# Step-by-step notes on a nanobody against a BolA protein

## The target surface and the starting contacts

The target was a BolA protein from Pentapetalae, possibly a single domain of it, and the binder was a nanobody. Everything below, structures and outcomes alike, was computed; nothing was measured at the bench.

The site posed a mixed chemical problem. The target offered greasy side chains (Leu66, Val67, Leu81, Ala87, Leu88) interspersed with the basic or polar groups of His70, Arg71, His86 and Lys93, an aromatic Tyr74 and an acidic Glu97. A binder had to cover the nonpolar parts without stranding charged or polar groups.

Target sequence: MASRAVASRAIRIKTKLSSELKPVLIDVEDVSHQHAGHAAVKHSGSGGETHFNVKIVSDKFDGQSLVKRHRMVYGLLDDELGSGLHALSIVAKTPKEA

Starting binder sequence: QVQLVESGGGLVQAGGSLRLSCTASGYTSGIVIMAWYRQAPGKERELVAAIERTDFADYADSVKGRFTISRDNTKNTVSLQMDSLKPEDTAVYYCNALAFEPRPRRLRDFWGQGTQVTVSS

Computed backbone of the complex, before any changes:
Amino acid sequence: MASRAVASRAIRIKTKLSSELKPVLIDVEDVSHQHAGHAAVKHSGSGGETHFNVKIVSDKFDGQSLVKRHRMVYGLLDDELGSGLHALSIVAKTPKEA
Amino acid sequence: QVQLVESGGGLVQAGGSLRLSCTASGYTSGIVIMAWYRQAPGKERELVAAIERTDFADYADSVKGRFTISRDNTKNTVSLQMDSLKPEDTAVYYCNALAFEPRPRRLRDFWGQGTQVTVSS
Repeated sequence: MASRAVASRAIRIKTKLSSELKPVLIDVEDVSHQHAGHAAVKHSGSGGETHFNVKIVSDKFDGQSLVKRHRMVYGLLDDELGSGLHALSIVAKTPKEA
Repeated sequence: QVQLVESGGGLVQAGGSLRLSCTASGYTSGIVIMAWYRQAPGKERELVAAIERTDFADYADSVKGRFTISRDNTKNTVSLQMDSLKPEDTAVYYCNALAFEPRPRRLRDFWGQGTQVTVSS
């Protein structure tokens, strides 16, 4: 439950990547709980959403090397990376590669 | 800081094979892509192959079907098996790691010193 009616970082990431990459598949998983010893939620500004796995399948990656795809996604999420997103792991494929 | 050490280069006849290896040390937890690039004299450095943590790999068109990139996460090692070598594969081959650093927040390239591959006709 988004009990506070505030858009989560997961929702913001999914919304941004969906808008820019028009993916046929997107999965945004908050994995911050794997760092349960971290009580630094106030430092993130997003209530502790600091670690994410993102899977994206998009035609926008066609003709793009894996290196370029990673740079593209990190660039799209620059605002989040500057405001508390601490770690990001990406799988970025075309539909043909999926 | 990531440190990369390459090995396996050398001289080989056309049609032959070589296997390059690269071992990463230091801040390896931030590595998102390991890759091989090459640079022939008078040419720009070009991407040859890249592999991500899930073992999904891509290749330059010029090496597809001849080269295979693989990795061993338990040893932070990436390898490039180069088969059916041609004189145009002659170059210095560089190991690369693309890593996300949290402080300052940035995506950064780290490079090995390179290993020479020479393919004679």

In the starting model, the binder's CDR1 residues Val32 and Ile33 lay against the target's His70, and Ile33 also reached Leu66. From CDR2, Glu52 met His70, Phe56 covered Leu66, Lys93 and Glu97, and the side chain of Asp58 hydrogen-bonded to the backbone of Leu66. From CDR3, Phe100 sat on Tyr74 and Leu81, Arg105 hydrogen-bonded to the backbone of Leu81, Leu107 rested on Arg71 and Tyr74, and Asp109 formed a salt bridge with Arg71. This was the first parent sequence.

## The end of CDR3 and the middle of CDR2

Step 1 was a single edit. Carrying p.Leu107Asp, the binder was predicted to bind worse than the parent sequence. Leu107 had lain against the target's Arg71 and Tyr74; Asp107 kept only a slight touch on Arg71. Aspartate's charge might seem suited to an arginine, but the binder's Asp109 already paired with Arg71, and the likelier loss was leucine's nonpolar cover. The parent sequence stayed unchanged.

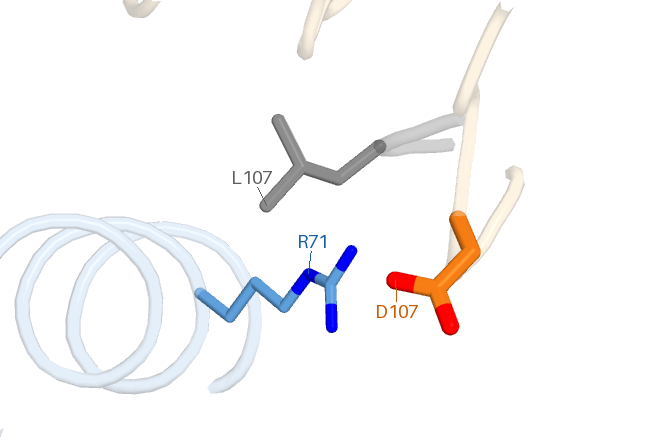
Close-up of p.Leu107Asp, with the old binder laid onto the new pose: old side chain gray, new one orange, the target's Arg71 blue. Here and below, any dashes link polar atoms that lie close in one sampled model; only those that persist from model to model count as bonds in the text.

Step 2 joined two edits. The p.Glu52Trp/p.Arg105Trp variant was predicted to bind far less strongly. Before the change, Glu52 met the target's His70 and Arg105 held Leu81, partly through a hydrogen bond to its backbone. Afterward the model gave no reliable placement for either tryptophan, so the contacts could not explain the drop or divide it between the two edits. The parent sequence was kept.

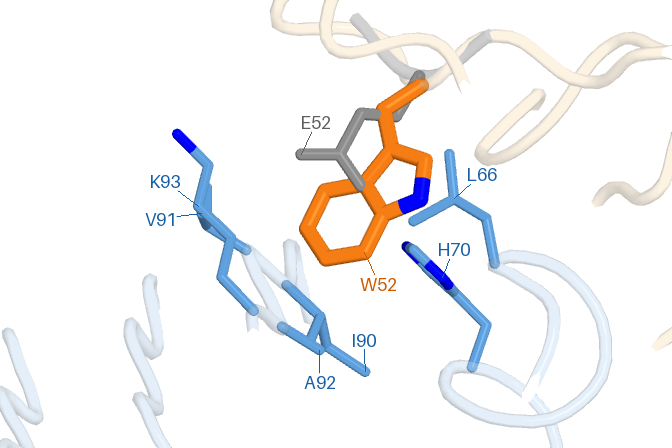
Close-up of p.Glu52Trp, with the variant laid onto the earlier design's pose, near the target's Leu66, His70, Ile90, Val91, Ala92 and Lys93.

Step 3 returned to the same two positions. Per the model, binding after p.Glu52Asp/p.Arg105Val, relative to the parent sequence, moved upward. Asp52 now lay against the target's Leu66 instead of His70. Val105 gave up arginine's hydrogen bond to the Leu81 backbone and rested on His86. A compact, uncharged residue at 105 may have suited this patch better than a long, charged one, though the two edits were not separated. Both were carried forward.

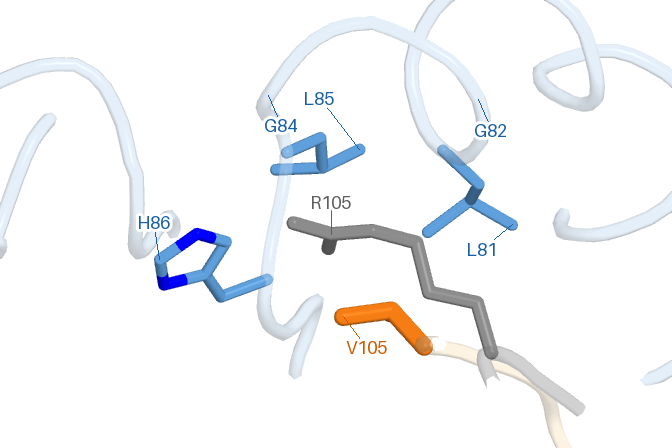
Close-up of p.Arg105Val, near the target's Leu81, Gly82, Gly84, Leu85 and His86.

## The CDR1 loop

Step 4 exchanged one nonpolar residue for another of the same size. Engineered into the parent sequence, p.Ile33Leu was predicted to tighten binding to the target. Both side chains covered the target's Leu66, Val67 and His70, so the listed contacts did not account for the gain. The different branching of leucine may have filled the space better. Leu33 joined the parent sequence.

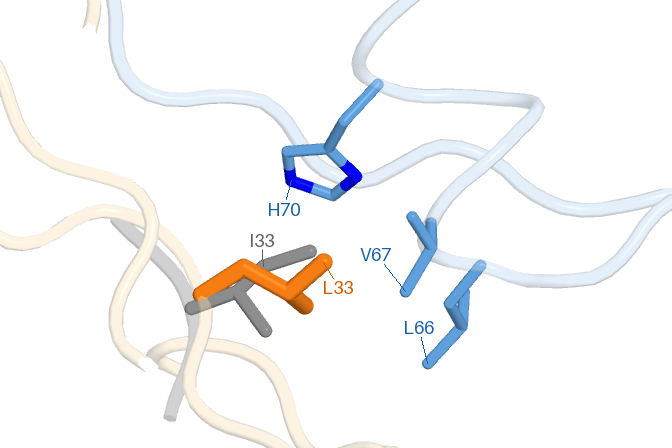
Close-up of p.Ile33Leu, near the target's Leu66, Val67 and His70.

Step 5 moved to an earlier CDR1 position. What was modeled here was p.Ser29Asp, and it appeared to leave binding to the target about unchanged. Neither Ser29 nor Asp29 held a steady contact with the target, which fits a charge placed where it meets little. The binder's Phe100 picked up a contact with His86, with no visible benefit. Ser29 was retained.

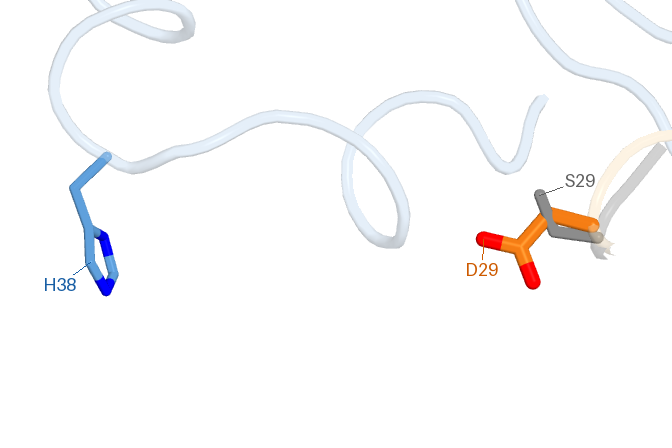
Close-up of p.Ser29Asp, with the target's His38.

## The CDR3 flank and position 56 of CDR2

Step 6 changed a residue beside Val105. Carrying p.Pro104Gly, the binder was expected to bind worse than the parent sequence. Pro104 had made no steady contact of its own. Gly104 grazed the target's His86, while neighboring Val105 lost its hold on that same histidine. Glycine is more flexible than proline, so the loop may have been less well held in place. Pro104 was retained.

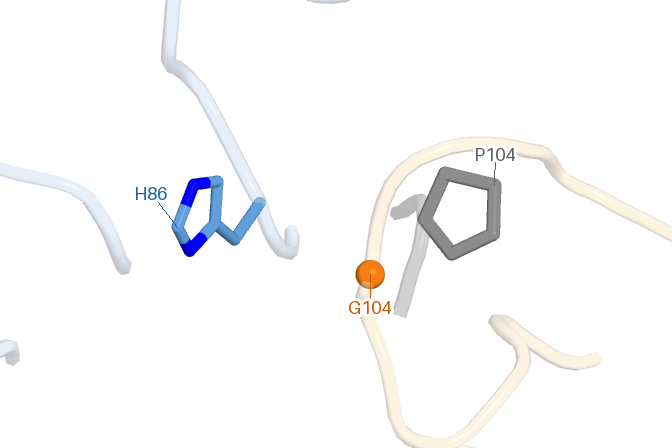
Close-up of p.Pro104Gly, with the old binder laid onto the new pose, near the target's His86.

Step 7 put glutamine at two positions. The p.Phe56Gln/p.Arg103Gln variant was predicted to bind less strongly. Phe56 had covered the target's Leu66, Lys93 and Glu97; Gln56 kept only Leu66. Position 103 had no steady contact before or after. Val32 and Asp52 gained contacts around His70 and Leu66, but Leu33 and Ala50 let go of Leu66, and Phe100 let go of Ala87. Polar glutamine probably replaced phenylalanine's nonpolar cover poorly, although the paired edit left this unproven. The parent sequence stood.

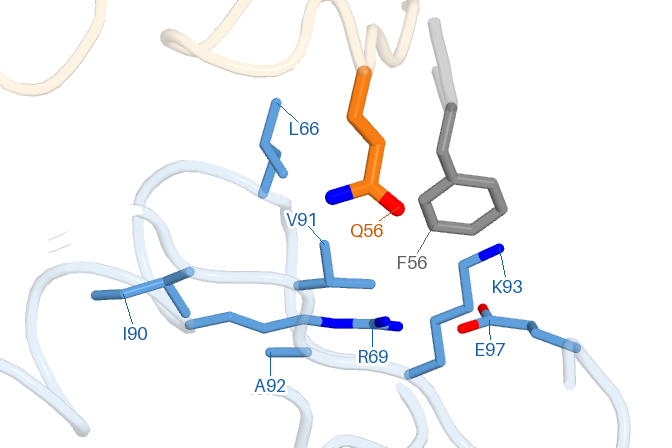
Close-up of p.Phe56Gln, near the target's Leu66, Arg69, Ile90, Val91, Ala92, Lys93 and Glu97.

Step 8 tested position 56 alone. Per the model, binding after p.Phe56Tyr, relative to the parent sequence, moved downward. Tyr56 still covered the target's Leu66 and Lys93, and it met Glu97 through a hydrogen bond. That bond evidently did not compensate; the cost of taking tyrosine's hydroxyl out of water may be why. Phe56 was retained.

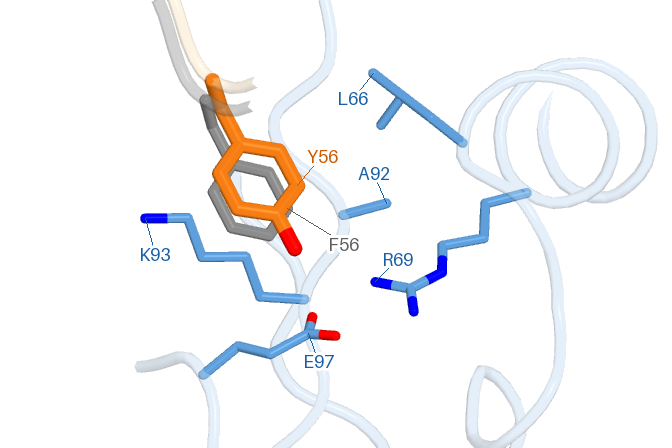
Close-up of p.Phe56Tyr, near the target's Leu66, Arg69, Ala92, Lys93 and Glu97.

## The CDR2 residues facing the strands

Step 9 altered two lightly placed residues. Engineered into the parent sequence, p.Asp52Gly/p.Ala57Ile was predicted to loosen binding to the target by a large margin. Asp52 had lightly touched the target's Leu66, His70, Ile90 and Val91, and Ala57 had touched Leu66; neither replacement held a steady contact. The whole pose shifted. Leu33 lost Leu66, Val67 and His70, while Arg53, Thr54 and Phe56 found new contacts on Ala87, Ser89 and Val67. Isoleucine's extra bulk may have forced the shift, but the edits were not tested apart. Neither was carried forward.

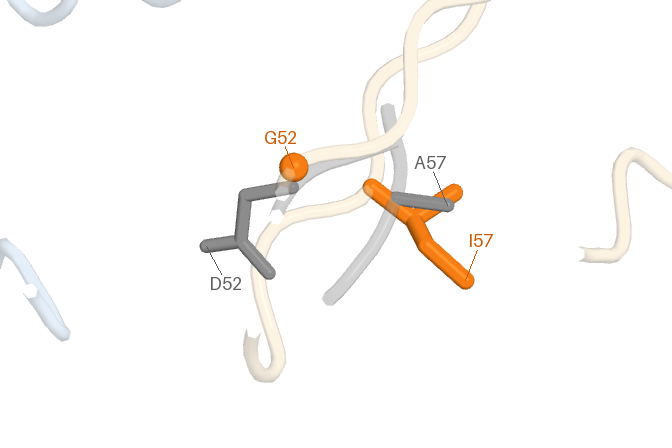
Close-up of p.Asp52Gly/p.Ala57Ile, with the old binder laid onto the new pose and no target residue close enough to be drawn.

## Position 100 of CDR3 and its surroundings

Step 10 added a hydroxyl to Phe100. What was modeled here was p.Phe100Tyr, and it appeared to impair binding to the target. Phe100 had covered the target's Tyr74, Leu81, Ala87 and Leu88; Tyr100 kept only Tyr74. Val105 moved from His86 to Leu81. A polar hydroxyl probably sat poorly among these nonpolar side chains. Phe100 was retained.

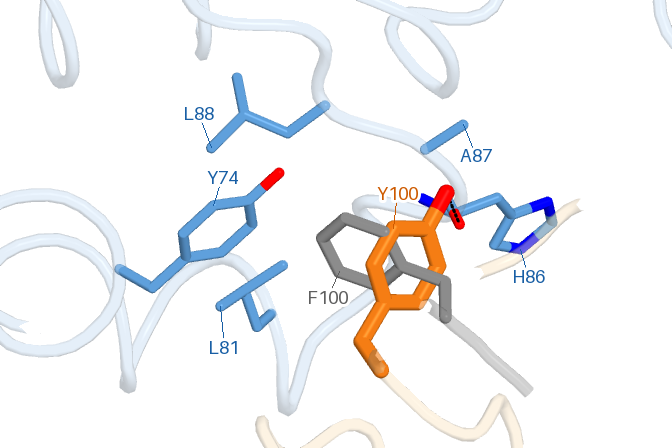
Close-up of p.Phe100Tyr, near the target's Tyr74, Leu81, His86, Ala87 and Leu88.

Step 11 combined the same tyrosine with a change at 103. Carrying p.Phe100Tyr/p.Arg103Gly, the binder was predicted to bind worse than the parent sequence. Here Tyr100 kept the target's Tyr74 and Ala87 and hydrogen-bonded to the backbone of Leu88. Gly103 brushed Leu81, Val32 reached His70, and Val105 reached Leu81. Even with that new bond, the tyrosine's polarity may still have been a burden, as the single edit suggested. The parent sequence was unchanged.

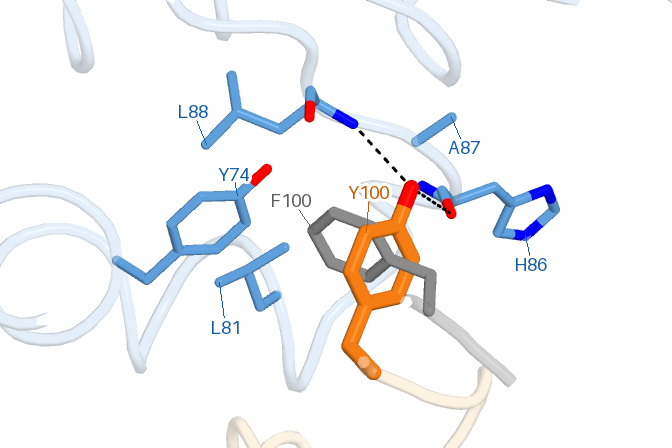
Close-up of p.Phe100Tyr in the variant that also carried p.Arg103Gly, near the target's Tyr74, Leu81, His86, Ala87 and Leu88.

Step 12 changed CDR1 and CDR3 together. The p.Leu33Val/p.Phe100Trp variant was expected to bind less strongly. Val33 kept the target's His70 but lost Leu66 and Val67. Trp100 held Tyr74 and Leu81 and added His86, but lost Ala87 and Leu88. Val32 and Asp52 gained contacts at His70, and Asp52 also at Leu66, while Val105 lost His86. Valine's smaller side chain may have covered too little, but tryptophan's share remained unknown. Neither edit was kept.

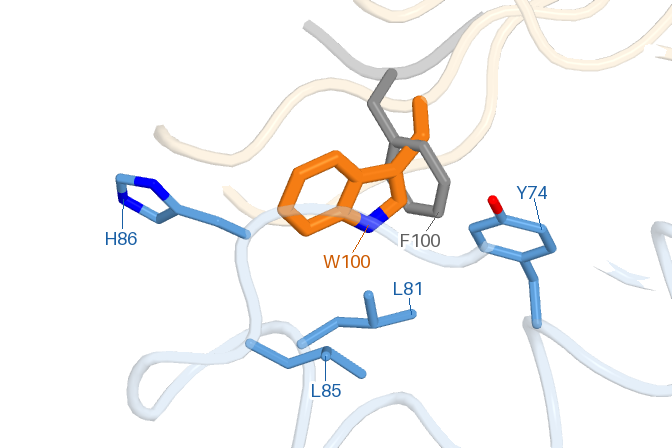
Close-up of p.Phe100Trp, with the old binder laid onto the new pose, near the target's Tyr74, Leu81, Leu85 and His86.

Step 13 revisited position 56 alongside a CDR3 proline. Per the model, binding after p.Phe56Met/p.Pro102Leu, relative to the parent sequence, moved downward. Met56 touched the target's Leu66 but not Lys93 or Glu97, and position 102 had no steady contact either way. Val32 and Asp52 gained contacts, while Ala50 lost Leu66 and Phe100 lost Ala87 and Leu88. Methionine is nonpolar but lacks an aromatic ring, which may matter here; the pairing kept that uncertain. Both original residues stayed.

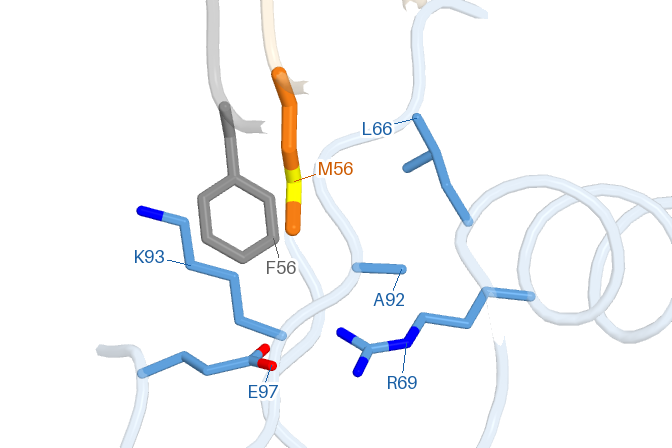
Close-up of p.Phe56Met, near the target's Leu66, Arg69, Ala92, Lys93 and Glu97.

Step 14 made two CDR3 side chains smaller. Engineered into the parent sequence, p.Phe100Leu/p.Val105Gly was predicted to tighten binding to the target. Leu100 covered the same four target residues as Phe100: Tyr74, Leu81, Ala87 and Leu88. Gly105 gave up valine's contact with His86, but its backbone hydrogen-bonded with the backbone of Leu81. Val32 also reached His70. Leucine's nonpolar, less bulky side chain may have fitted this patch well, though the credit could not be divided. Both edits entered the parent sequence.

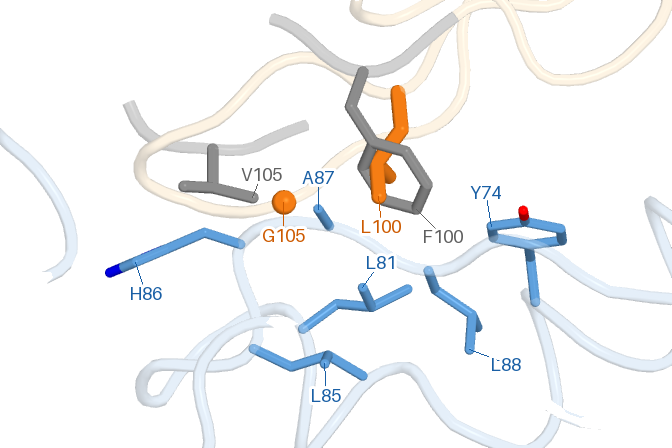
Close-up of p.Phe100Leu/p.Val105Gly, near the target's Tyr74, Leu81, Leu85, His86, Ala87 and Leu88.

## The CDR2 rim and the CDR1 core

Step 15 shortened a residue at the rim. What was modeled here was p.Arg53Thr, and it appeared to leave binding to the target about unchanged. Arg53 and Thr53 each made only a glancing contact with the target's Ser89, so arginine's length and charge probably contributed little. Arg53 was retained.

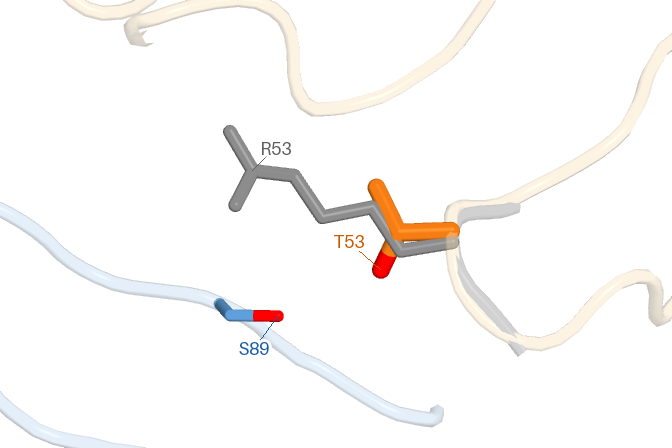
Close-up of p.Arg53Thr, near the target's Ser89.

Step 16 paired a CDR1 edit with one in CDR2. Carrying p.Leu33Ile/p.Asp58Glu, the binder was predicted to bind far worse than the parent sequence. Ile33 still covered the target's Leu66, Val67 and His70. Glu58 kept the hydrogen bond to the Leu66 backbone and added Ser65. Around them, Leu47 lost Val67, Ala50 lost Leu66 and Phe56 lost Glu97, while Asp52 and Thr54 gained His70 and Val91. Glutamate's extra length may have disturbed a close fit, but the edits were not isolated. The parent sequence was unchanged.

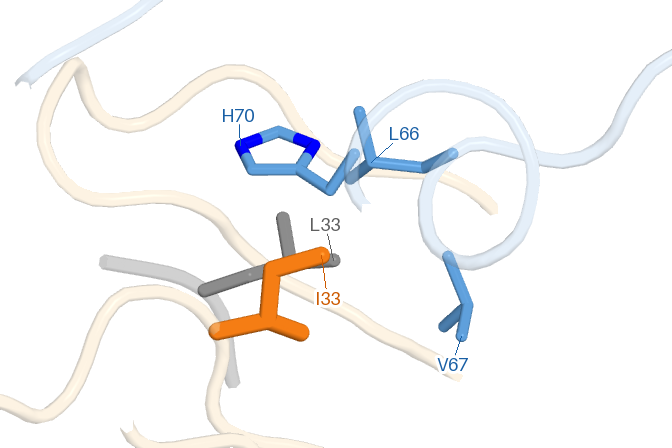
Close-up of p.Leu33Ile, near the target's Leu66, Val67 and His70.

## The complex after the last step

The overall best was the sequence from step 14, predicted to bind far better than the starting design. It differed by p.Ile33Leu, p.Glu52Asp, p.Phe100Leu and p.Arg105Gly.

Final binder sequence: QVQLVESGGGLVQAGGSLRLSCTASGYTSGIVLMAWYRQAPGKERELVAAIDRTDFADYADSVKGRFTISRDNTKNTVSLQMDSLKPEDTAVYYCNALALEPRPGRLRDFWGQGTQVTVSS

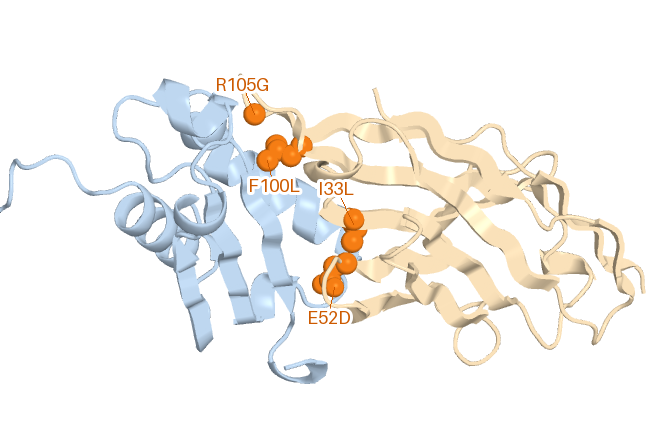
The whole final complex, target pale blue and binder pale orange, with the side chains that differ from the start shown as orange spheres.

## What this target wants from a binder

The predictions favor a nonpolar core with a few well-placed polar contacts. At position 33, leucine was favored over isoleucine in a direct comparison, facing the target's Leu66, Val67 and His70. Position 56 favored phenylalanine: tyrosine alone was worse, and glutamine and methionine fared no better in paired edits. Position 100 favored a nonpolar side chain over Leu81, Ala87 and Leu88; leucine appeared in the best design, and tyrosine was unfavorable by itself.

Position 107 favored leucine over aspartate, beside an Asp109 that already answered Arg71. Asp58 is worth keeping for its bond to the Leu66 backbone, though glutamate was tried only in a pair. At 105, small uncharged residues accompanied both gains there, and aspartate at 52 accompanied one; neither position was tested alone. Pro104 also merits keeping, despite its lack of direct contact.

The predictions advise against polar groups in the nonpolar patches and, more tentatively, against added bulk at 52, 57 and 105. Positions 29 and 53 tolerated the changes tried, so they offer freedom rather than obvious gains.